Biochemist: This site on a 2Fe-2S ferredoxin-type domain-containing protein from Burkholderiales mixes aromatic and aliphatic side chains with charges of both signs. How does a nanobody cover the greasy parts while giving partners to the polar groups it takes out of water?

The target sequence is: MTDTPDPTDSAAYAVTLLPGQWRFLATGDDTLLAAAARAGVRIPSACRNGTCRTCMCRLAQGEVAYPGGRPGLTADEMEEGWILACVARPRADLRIDAPGASALEKTTPRPIITGPRR

The starting nanobody is: EVQLVESGGGVVQPGGSLRLSCAASGFTISDYNMYWYRQAAGIERELIASIDEGGKPLYVDSVKGRFTISRDNSENTMYLQMNSLRAEDTGLYYCAAIRYDYDNNEEYWGQGTLVTVSS

Structure prediction before any mutation:
């Protein structure tokens, strides 16, 4: 903690998953699946290598890249905004239609006492 | 009563520094990811920094290198050290504590503390 700060200085992008409006930060070195999991949000996945399309969701705003290679999406699907969250990495702030996303395990809602509203 | 209370906002010249605090009461922050948002007049609230339960910070590009988020679980408080402040940093700064967990789905928000950077 003293002499050598971590030199990996990737700035983070803001990611919003819809419709649930889950928000978190992800660097360009993070897959969306991994960043969501760190925030406590699960995006469905199976193969995690971009072939089975279980993590398929739709990019409403922003850009992603696939530095590990071509995803298992057609060119038409990619042009329409489809992405594979398990291998996609952000290149801008993102808004993503991910109706399959969920919290790990939801409990009964607590009463809403979220800071003062005065 | 559960509260997050921000403090430390104020008026500062460009290039100056401020340190914001976010003190929690009624719950402990140790199990929560903690977030700073800001909202400038006329635009939507933006997430600018986060610190997870293990203390790993992340920053958006506009603040990276200038702001430092930290947490002190023993004082039940999160901080934002803001250096090299610019006019575009002016806004209302909110903290949030968020836990999405096996049995819990909790969000707590503060009311905000105002930061004004003016020459």
């Amino acid at each position: 903690m003293t002499d050598t700060p971590d030199p990996t200085d990737s700035a983070a992008y803001a990611v919003t998953l819809l419709p649930g409006q889950w928000r978190f930060l992800a660097t360009g070195d993070d897959t969306l699946l991994a960043a969501a999991a760190r925030a406590g949000v699960r995006i469905p996945s199976a193969c995690r290598n971009g072939t089975c399309r279980t993590c398929m969701c739709r990019l409403a705003q922003g850009e992603v890249a696939y530095p590990g290679g071509r995803p298992g999406l057609t060119a038409d699907e990619m042009e329409e905004g489809w992405i594979l969250a398990c291998v996609a990495r952000p290149r801008a702030d993102l808004r993503i239609d991910a109706p399959g996303a969920s919290a790990l395990e939801k409990t009964t809602p607590r009463p809403i006492i979220t800071g003062p509203r005065r | 009563e559960v509260q997050l209370v921000e403090s430390g906002g104020g008026v500062v010249q460009p290039g100056g520094s401020l340190r914001l605090s976010c003190a929690a009461s009624g719950f402990t922050i140790s199990d929560y990811n903690m977030y700073w948002y800001r909202q400038a007049a006329g635009i939507e609230r933006e997430l600018i920094a986060s610190i997870d339960e293990g203390g790993k910070p992340l920053y958006v590009d506009s603040v990276k290198g200038r702001f430092t988020i930290s947490r002190d679980n023993s004082e039940n408080t999160m901080y934002l050290q803001m250096n090299s402040l610019r006019a575009e940093d002016t806004g209302l700064y909110y903290c949030a504590a968020i836990r999405y967990d096996y049995d819990n789905n909790e969000e707590y928000w503060g009311q905000g503390t105002l930061v004004t950077v003016s020459s």

Structural biologist: The structures and binding effects are all computed, not measured, so they may be mistaken. Numbering runs sequentially along each chain rather than by an antibody scheme. At the start, the binder's framework residue L47 lies against target F24 and L25, CDR2 also meets L25, and CDR3 reaches target W22 and nearby loops.

Biochemist: Binder S50 and L58 in CDR2 both rest against target L25. What happens with S50Y and L58T?

Structural biologist: Predicted affinity decreases sharply, and the variant has no reliable placement on the target. Tyrosine may crowd the space while threonine offers less nonpolar surface, but the two effects aren't separated.

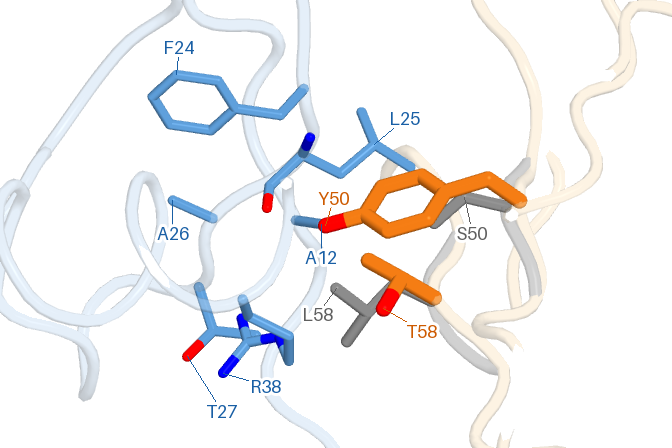
S50Y and L58T are shown with old side chains in gray, new ones in orange, and target residues including F24 and L25 in blue. In every panel, a dashed line is a polar contact in that particular model; the text goes by what most predictions agree on, which may be fewer bonds.

Biochemist: Binder Y108 in CDR3 only grazes target I113. What about Y108W?

Structural biologist: Predicted binding is essentially unchanged, so the starting design stays. The binder shifts and the tryptophan finds no lasting contact, which suggests a peripheral position.

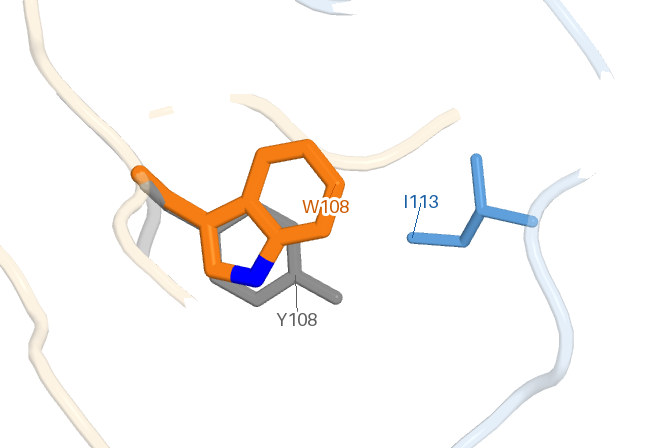
Y108W is shown with target I113.

Biochemist: And S50I alone, at the serine beside target L25?

Structural biologist: The modelled interface deteriorates badly, with no dependable bound arrangement. This time position 50 is responsible. Both isoleucine and tyrosine are much larger than serine, so I suspect there is little room here, even for a hydrophobic partner to leucine.

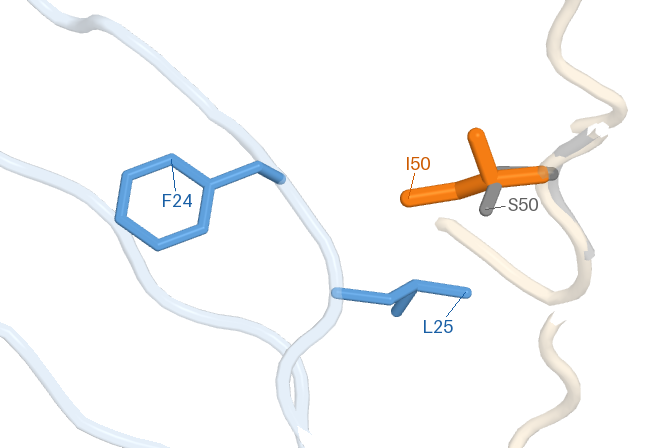
S50I is shown with target F24 and L25.

Biochemist: Take S50T, Y100N and Y102F. Besides that serine, these replace CDR3's Y100, lying against target W22, G40 and V41, and Y102, against target E105.

Structural biologist: Together they are predicted to weaken binding greatly, and no convincing complex forms. Asparagine would give up a broad ring over a nonpolar patch, although either of the other mutations could contribute.

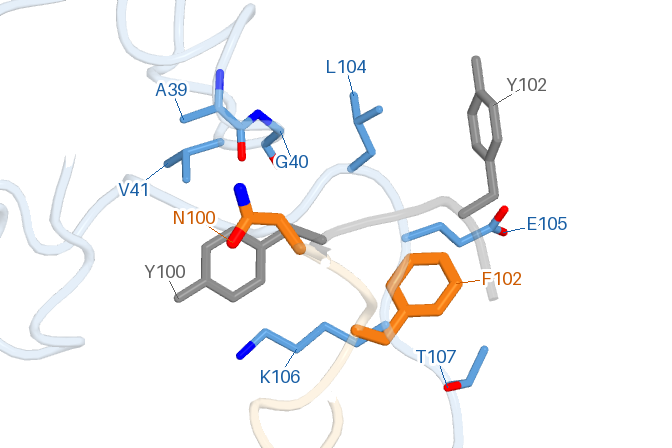
Y100N and Y102F are shown with target G40, V41 and E105.

Biochemist: What about Y100Q with D103S? The same ring is replaced, along with a CDR3 aspartate that has no regular partner.

Structural biologist: Predicted affinity falls steeply, and the binder's position becomes uncertain. Losing the ring against target W22 and V41 is the likelier cause, though it isn't isolated.

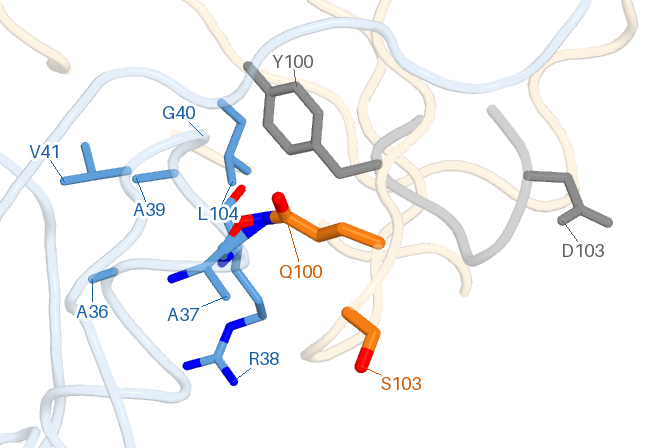
Y100Q and D103S are shown with target A39, G40, V41 and L104.

Biochemist: Consider D52E, K56R and I98F. Binder D52 in CDR2 and I98 in CDR3 make no consistent contact, while K56 in CDR2 sits near the like charge of target R38.

Structural biologist: The modelled interface improves, making this the best design so far. In a shifted pose, E52 forms a salt bridge with target R38, R56 lies against target T8, and F98 brushes target R23. Binder N33 and K64 gain hydrogen bonds to the backbones of target A39 and D9, respectively. Glutamate's extra methylene plausibly brings its charge within reach of the arginine, but the gain belongs to the set, and all three carry forward.

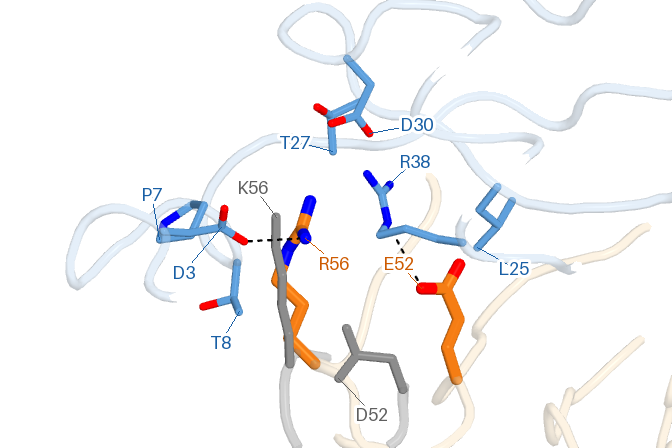
K56R and D52E are shown with target T8, D30 and R38.

Biochemist: So N33 in CDR1 now bonds to the backbone of target A39. How does N33I fare?

Structural biologist: It is predicted to weaken binding. Isoleucine rests against A39, but its side chain cannot hydrogen bond, and the nonpolar contact apparently doesn't compensate.

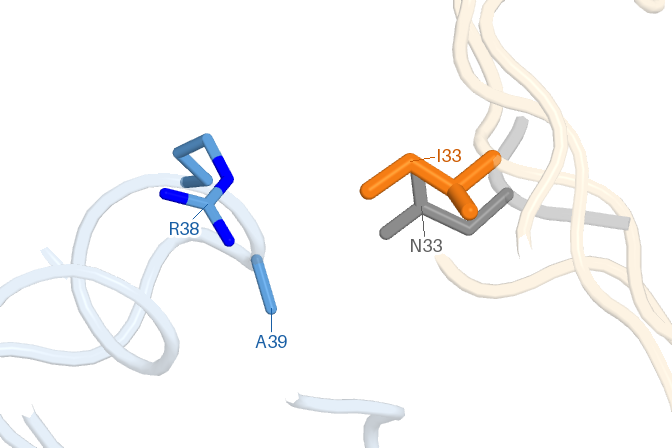
N33I is shown with target R38 and A39.

Biochemist: And N33Q with N105L? Binder N105 in CDR3 hydrogen bonds to target W22.

Structural biologist: Predicted affinity decreases. Q33 merely leans on target A39, and L105 skims target R23. The pose moves, bringing binder Y100 and Y102 to target A103 but breaking binder K64's bond to target D9. The short asparagine amides may suit their partners better than either replacement does.

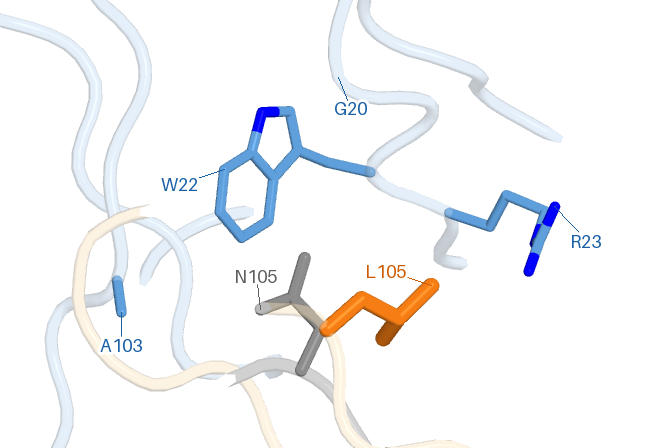
N105L is shown with target G20, W22, R23 and A103.

Biochemist: What do E52D and E53K do in CDR2? E52 pairs with target R38, and E53 has no stable partner.

Structural biologist: The modelled interface deteriorates. The binder shifts and K53 forms a salt bridge with target E105, but D52 loses hold of R38. That fits the idea that position 52 needs glutamate's reach, and it shows that a new ion pair need not bring a net gain.

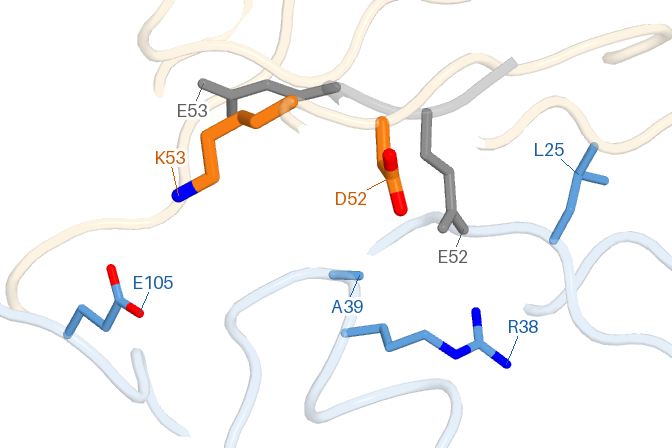
E52D and E53K are shown with target R38 and E105.

Biochemist: How about Y100V, D103W and N104V? Y100 now touches target W22 and V41 and hydrogen bonds to the backbone of target R23. The other two just brush target R110.

Structural biologist: There is a large drop in predicted affinity, with no trustworthy pose. Valine is hydrophobic but has neither tyrosine's reach nor its hydroxyl, which may matter. The bulky tryptophan could also disturb the loop.

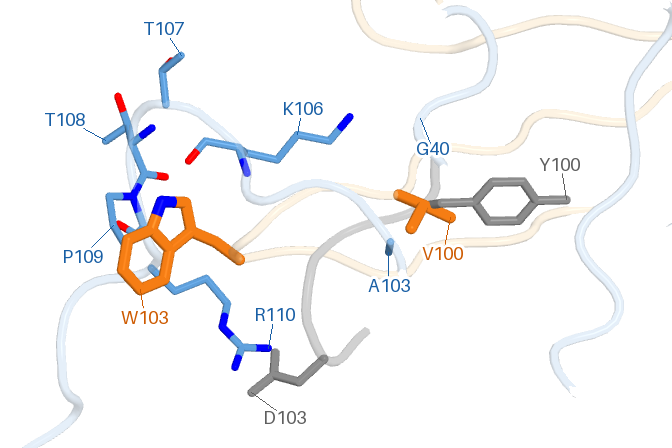
Y100V and D103W are shown with target G40, K106 and R110.

Biochemist: Suppose that tyrosine changes through Y100R, alongside Y35V and N104Q. Binder Y35 in CDR1 lightly touches target R23 and F24.

Structural biologist: Binding is predicted to weaken severely, and the binder cannot be placed with confidence. Arginine would put a charge on a largely nonpolar patch, while shrinking Y35 might remove support for neighbouring residues. Neither explanation is tested alone.

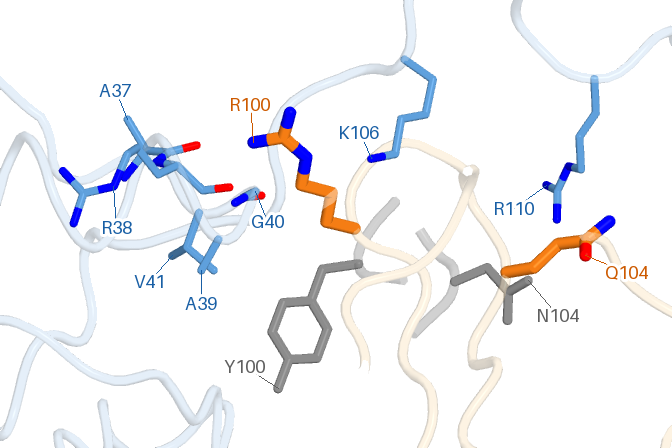
Y100R and N104Q are shown with target R38, G40, V41 and R110.

Biochemist: What of Y102R, D103E and N105A? Y102 now skims target A103, L104 and E105, D103 grazes target R110, and N105 bonds to target W22.

Structural biologist: Predicted affinity goes down. R102 makes only glancing contact with target A103, and neither E103 nor A105 holds a partner. Losing the hydrogen bond to W22 is a plausible cost, shared with the N105L variant.

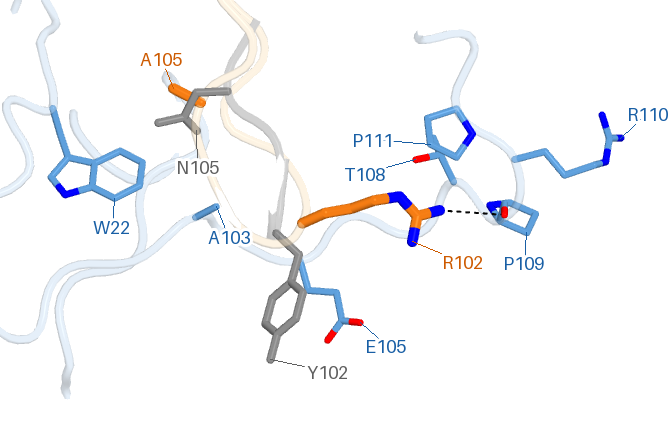
Y102R and N105A are shown with target W22, A103 and E105.

Biochemist: Then Y35Q, L58W and E107T? Y35 is at the edge of target R23 and F24, L58 lies on target L25, and E107 in CDR3 forms a salt bridge with R23.

Structural biologist: The modelled interface deteriorates greatly, leaving no credible docking. Tryptophan may be too large beside L25, and threonine cannot supply the charge for R23, but I can't apportion the loss among the three.

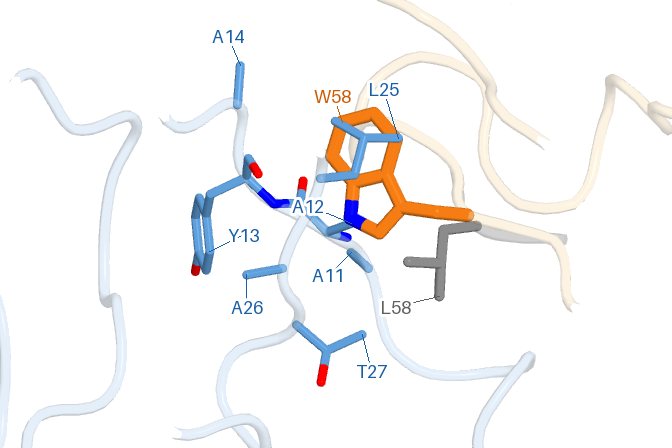
L58W is shown with target A12, A14 and L25.

Biochemist: Binder D101 in CDR3 sits against target K106. What does D101Y do?

Structural biologist: Predicted affinity increases, and this becomes the best design so far. Y101 lies against target E105 and T108. Target E105 also gains a salt bridge with binder R99 and a backbone-to-backbone hydrogen bond with binder Y102. The ring seems to settle CDR3 along this target loop, helping its neighbours engage.

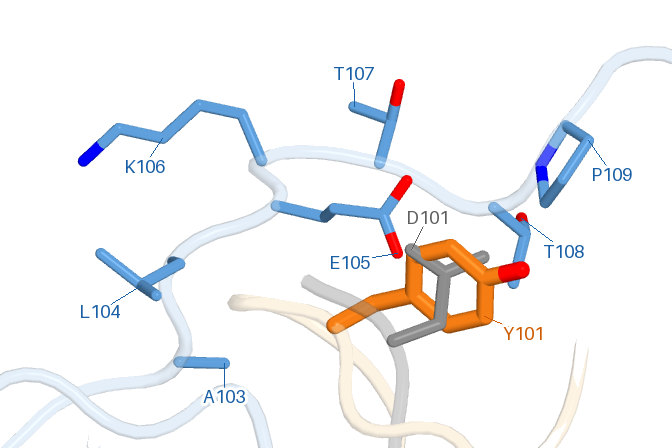
D101Y is shown with target E105, K106 and T108.

Biochemist: From there, what about Y59F, Y101R and D103I? Y59 in CDR2 pairs its backbone with that of target A12, Y101 has those new contacts, and D103 now touches target T107.

Structural biologist: That combination is predicted to weaken binding. F59 keeps the backbone bond, but R101 only grazes target A103 and K106, and I103 has no lasting contact. Both new polar links to target E105 disappear, as does a bond from binder N105 to the backbone of target G20. Binder E53 gains a salt bridge with target K106, apparently too little to compensate. I chiefly suspect the missing ring at 101.

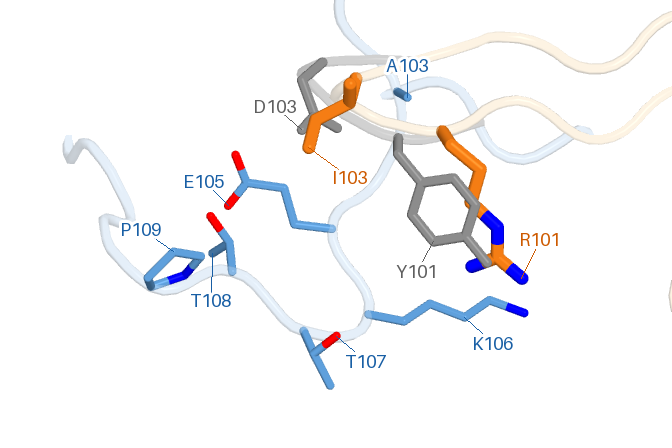
Y101R and D103I are shown with target A103, E105, K106 and T107.

Biochemist: Neither binder P57 in CDR2 nor E106 in CDR3 has a steady partner at this stage. What happens with P57I and E106I?

Structural biologist: They are predicted to strengthen binding, and both join the best design so far. I57 meets target P5, and binder R56 settles against target R38, while I106 still has no regular contact. The added nonpolar contact may help, but the contacts don't explain any role for E106I. Binder N33 loses its bond to target A39, so that bond appears dispensable here.

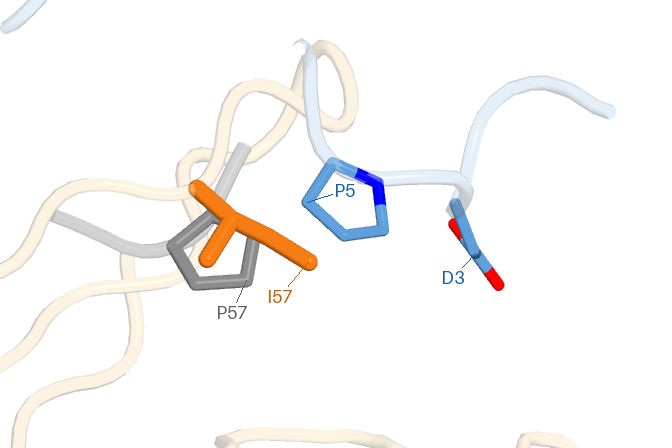
P57I is shown with target D3 and P5.

Biochemist: Binder Y101 now rests on target E105 and T107. How does Y101N compare?

Structural biologist: Predicted affinity decreases. Asparagine only brushes target A103, L104 and K106. Binder R99 and Y102 again lose their links to target E105, although binder N105 gains packing against target W22. With aspartate, arginine and asparagine at 101 all lacking those links, tyrosine probably supports the whole arrangement.

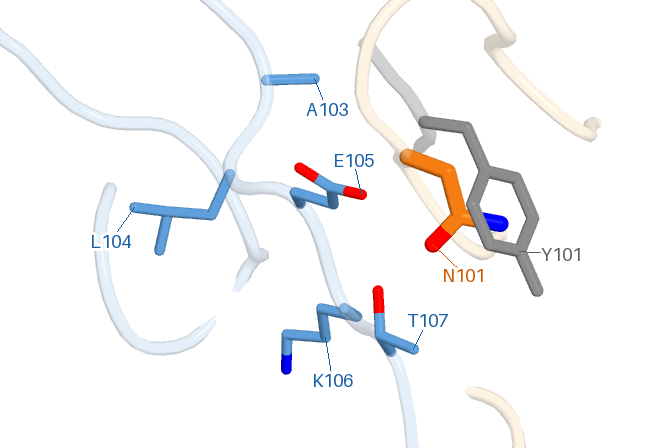
Y101N is shown with target A103, E105, K106 and T107.

Biochemist: And I57R, Y100F and N105V? I57 touches target P5, Y100 covers target W22 and V41 while bonding to the R23 backbone, and N105 bonds to target G20 and W22.

Structural biologist: The modelled interface deteriorates sharply. In a shifted pose, R57 just skims target T2 and D9. F100 still covers W22 and V41, along with target A39, G40 and A103, but lacks the bond to R23. V105 lies against W22 and makes a backbone hydrogen bond to target R117. Binder N33 and Y102 gain hydrogen bonds, yet the salt bridges to target R38 and E105 go, as does binder L47's contact with target F24. The original polar groups may help fix the binder's orientation, though no single mutation can be blamed.

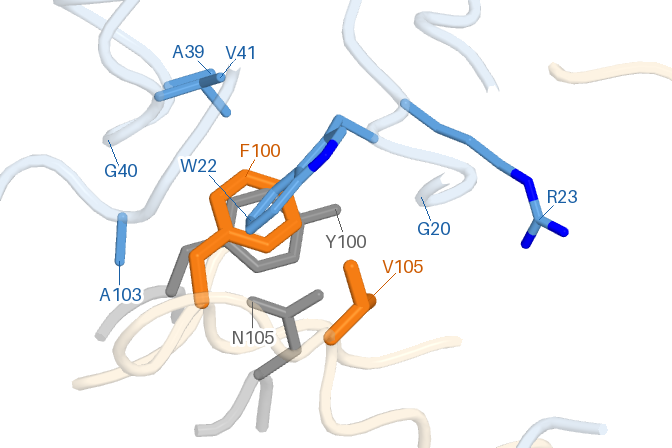
Y100F and N105V are shown with target G20, W22, R23 and V41.

Biochemist: Which design comes out best overall?

Structural biologist: The one carrying D52E, K56R, P57I, I98F, D101Y and E106I. Its interface is confidently modelled, and its predicted binding is far stronger than at the start.

Its sequence is: EVQLVESGGGVVQPGGSLRLSCAASGFTISDYNMYWYRQAAGIERELIASIEEGGRILYVDSVKGRFTISRDNSENTMYLQMNSLRAEDTGLYYCAAFRYYYDNNIEYWGQGTLVTVSS

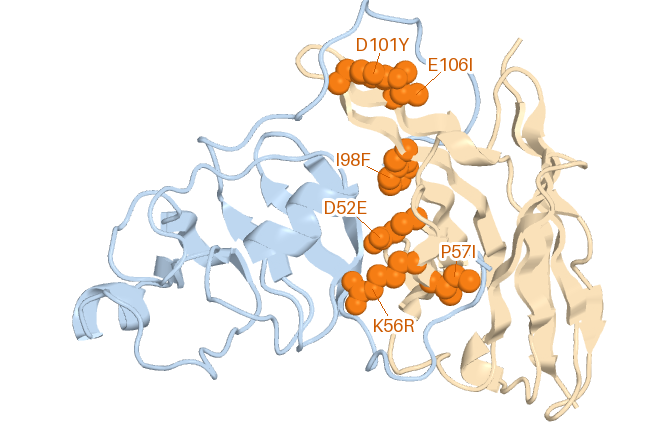
The whole final complex shows the target in pale blue and the binder in pale orange, with side chains that differ from the start as orange spheres.

Biochemist: So what does this target want from a binder?

Structural biologist: The predictions favor close nonpolar contacts bordered by well-placed polar groups. Around target L25, they favor leucines at binder 47 and 58 and a small serine at 50, with isoleucine at 57 reaching target P5. In CDR3, they favor tyrosine at 100 for target W22, V41 and the R23 backbone, tyrosine at 101 along the target E105 loop, and asparagine at 105 for target G20 and W22. Single mutations support the choices at 50 and 101, while the others rest on combined changes.

Around these, binder E52 pairs with target R38, E107 with target R23, R99 with target E105, R56 with target D9 and D30, and R71 with target D3. Binder Y59 and Y102 add backbone bonds to target A12 and E105. The predictions argue against bulk at 50, replacing the tyrosines at 100 or 101, shortening the acid at 52, and trading the asparagines at 33 or 105 for purely nonpolar side chains.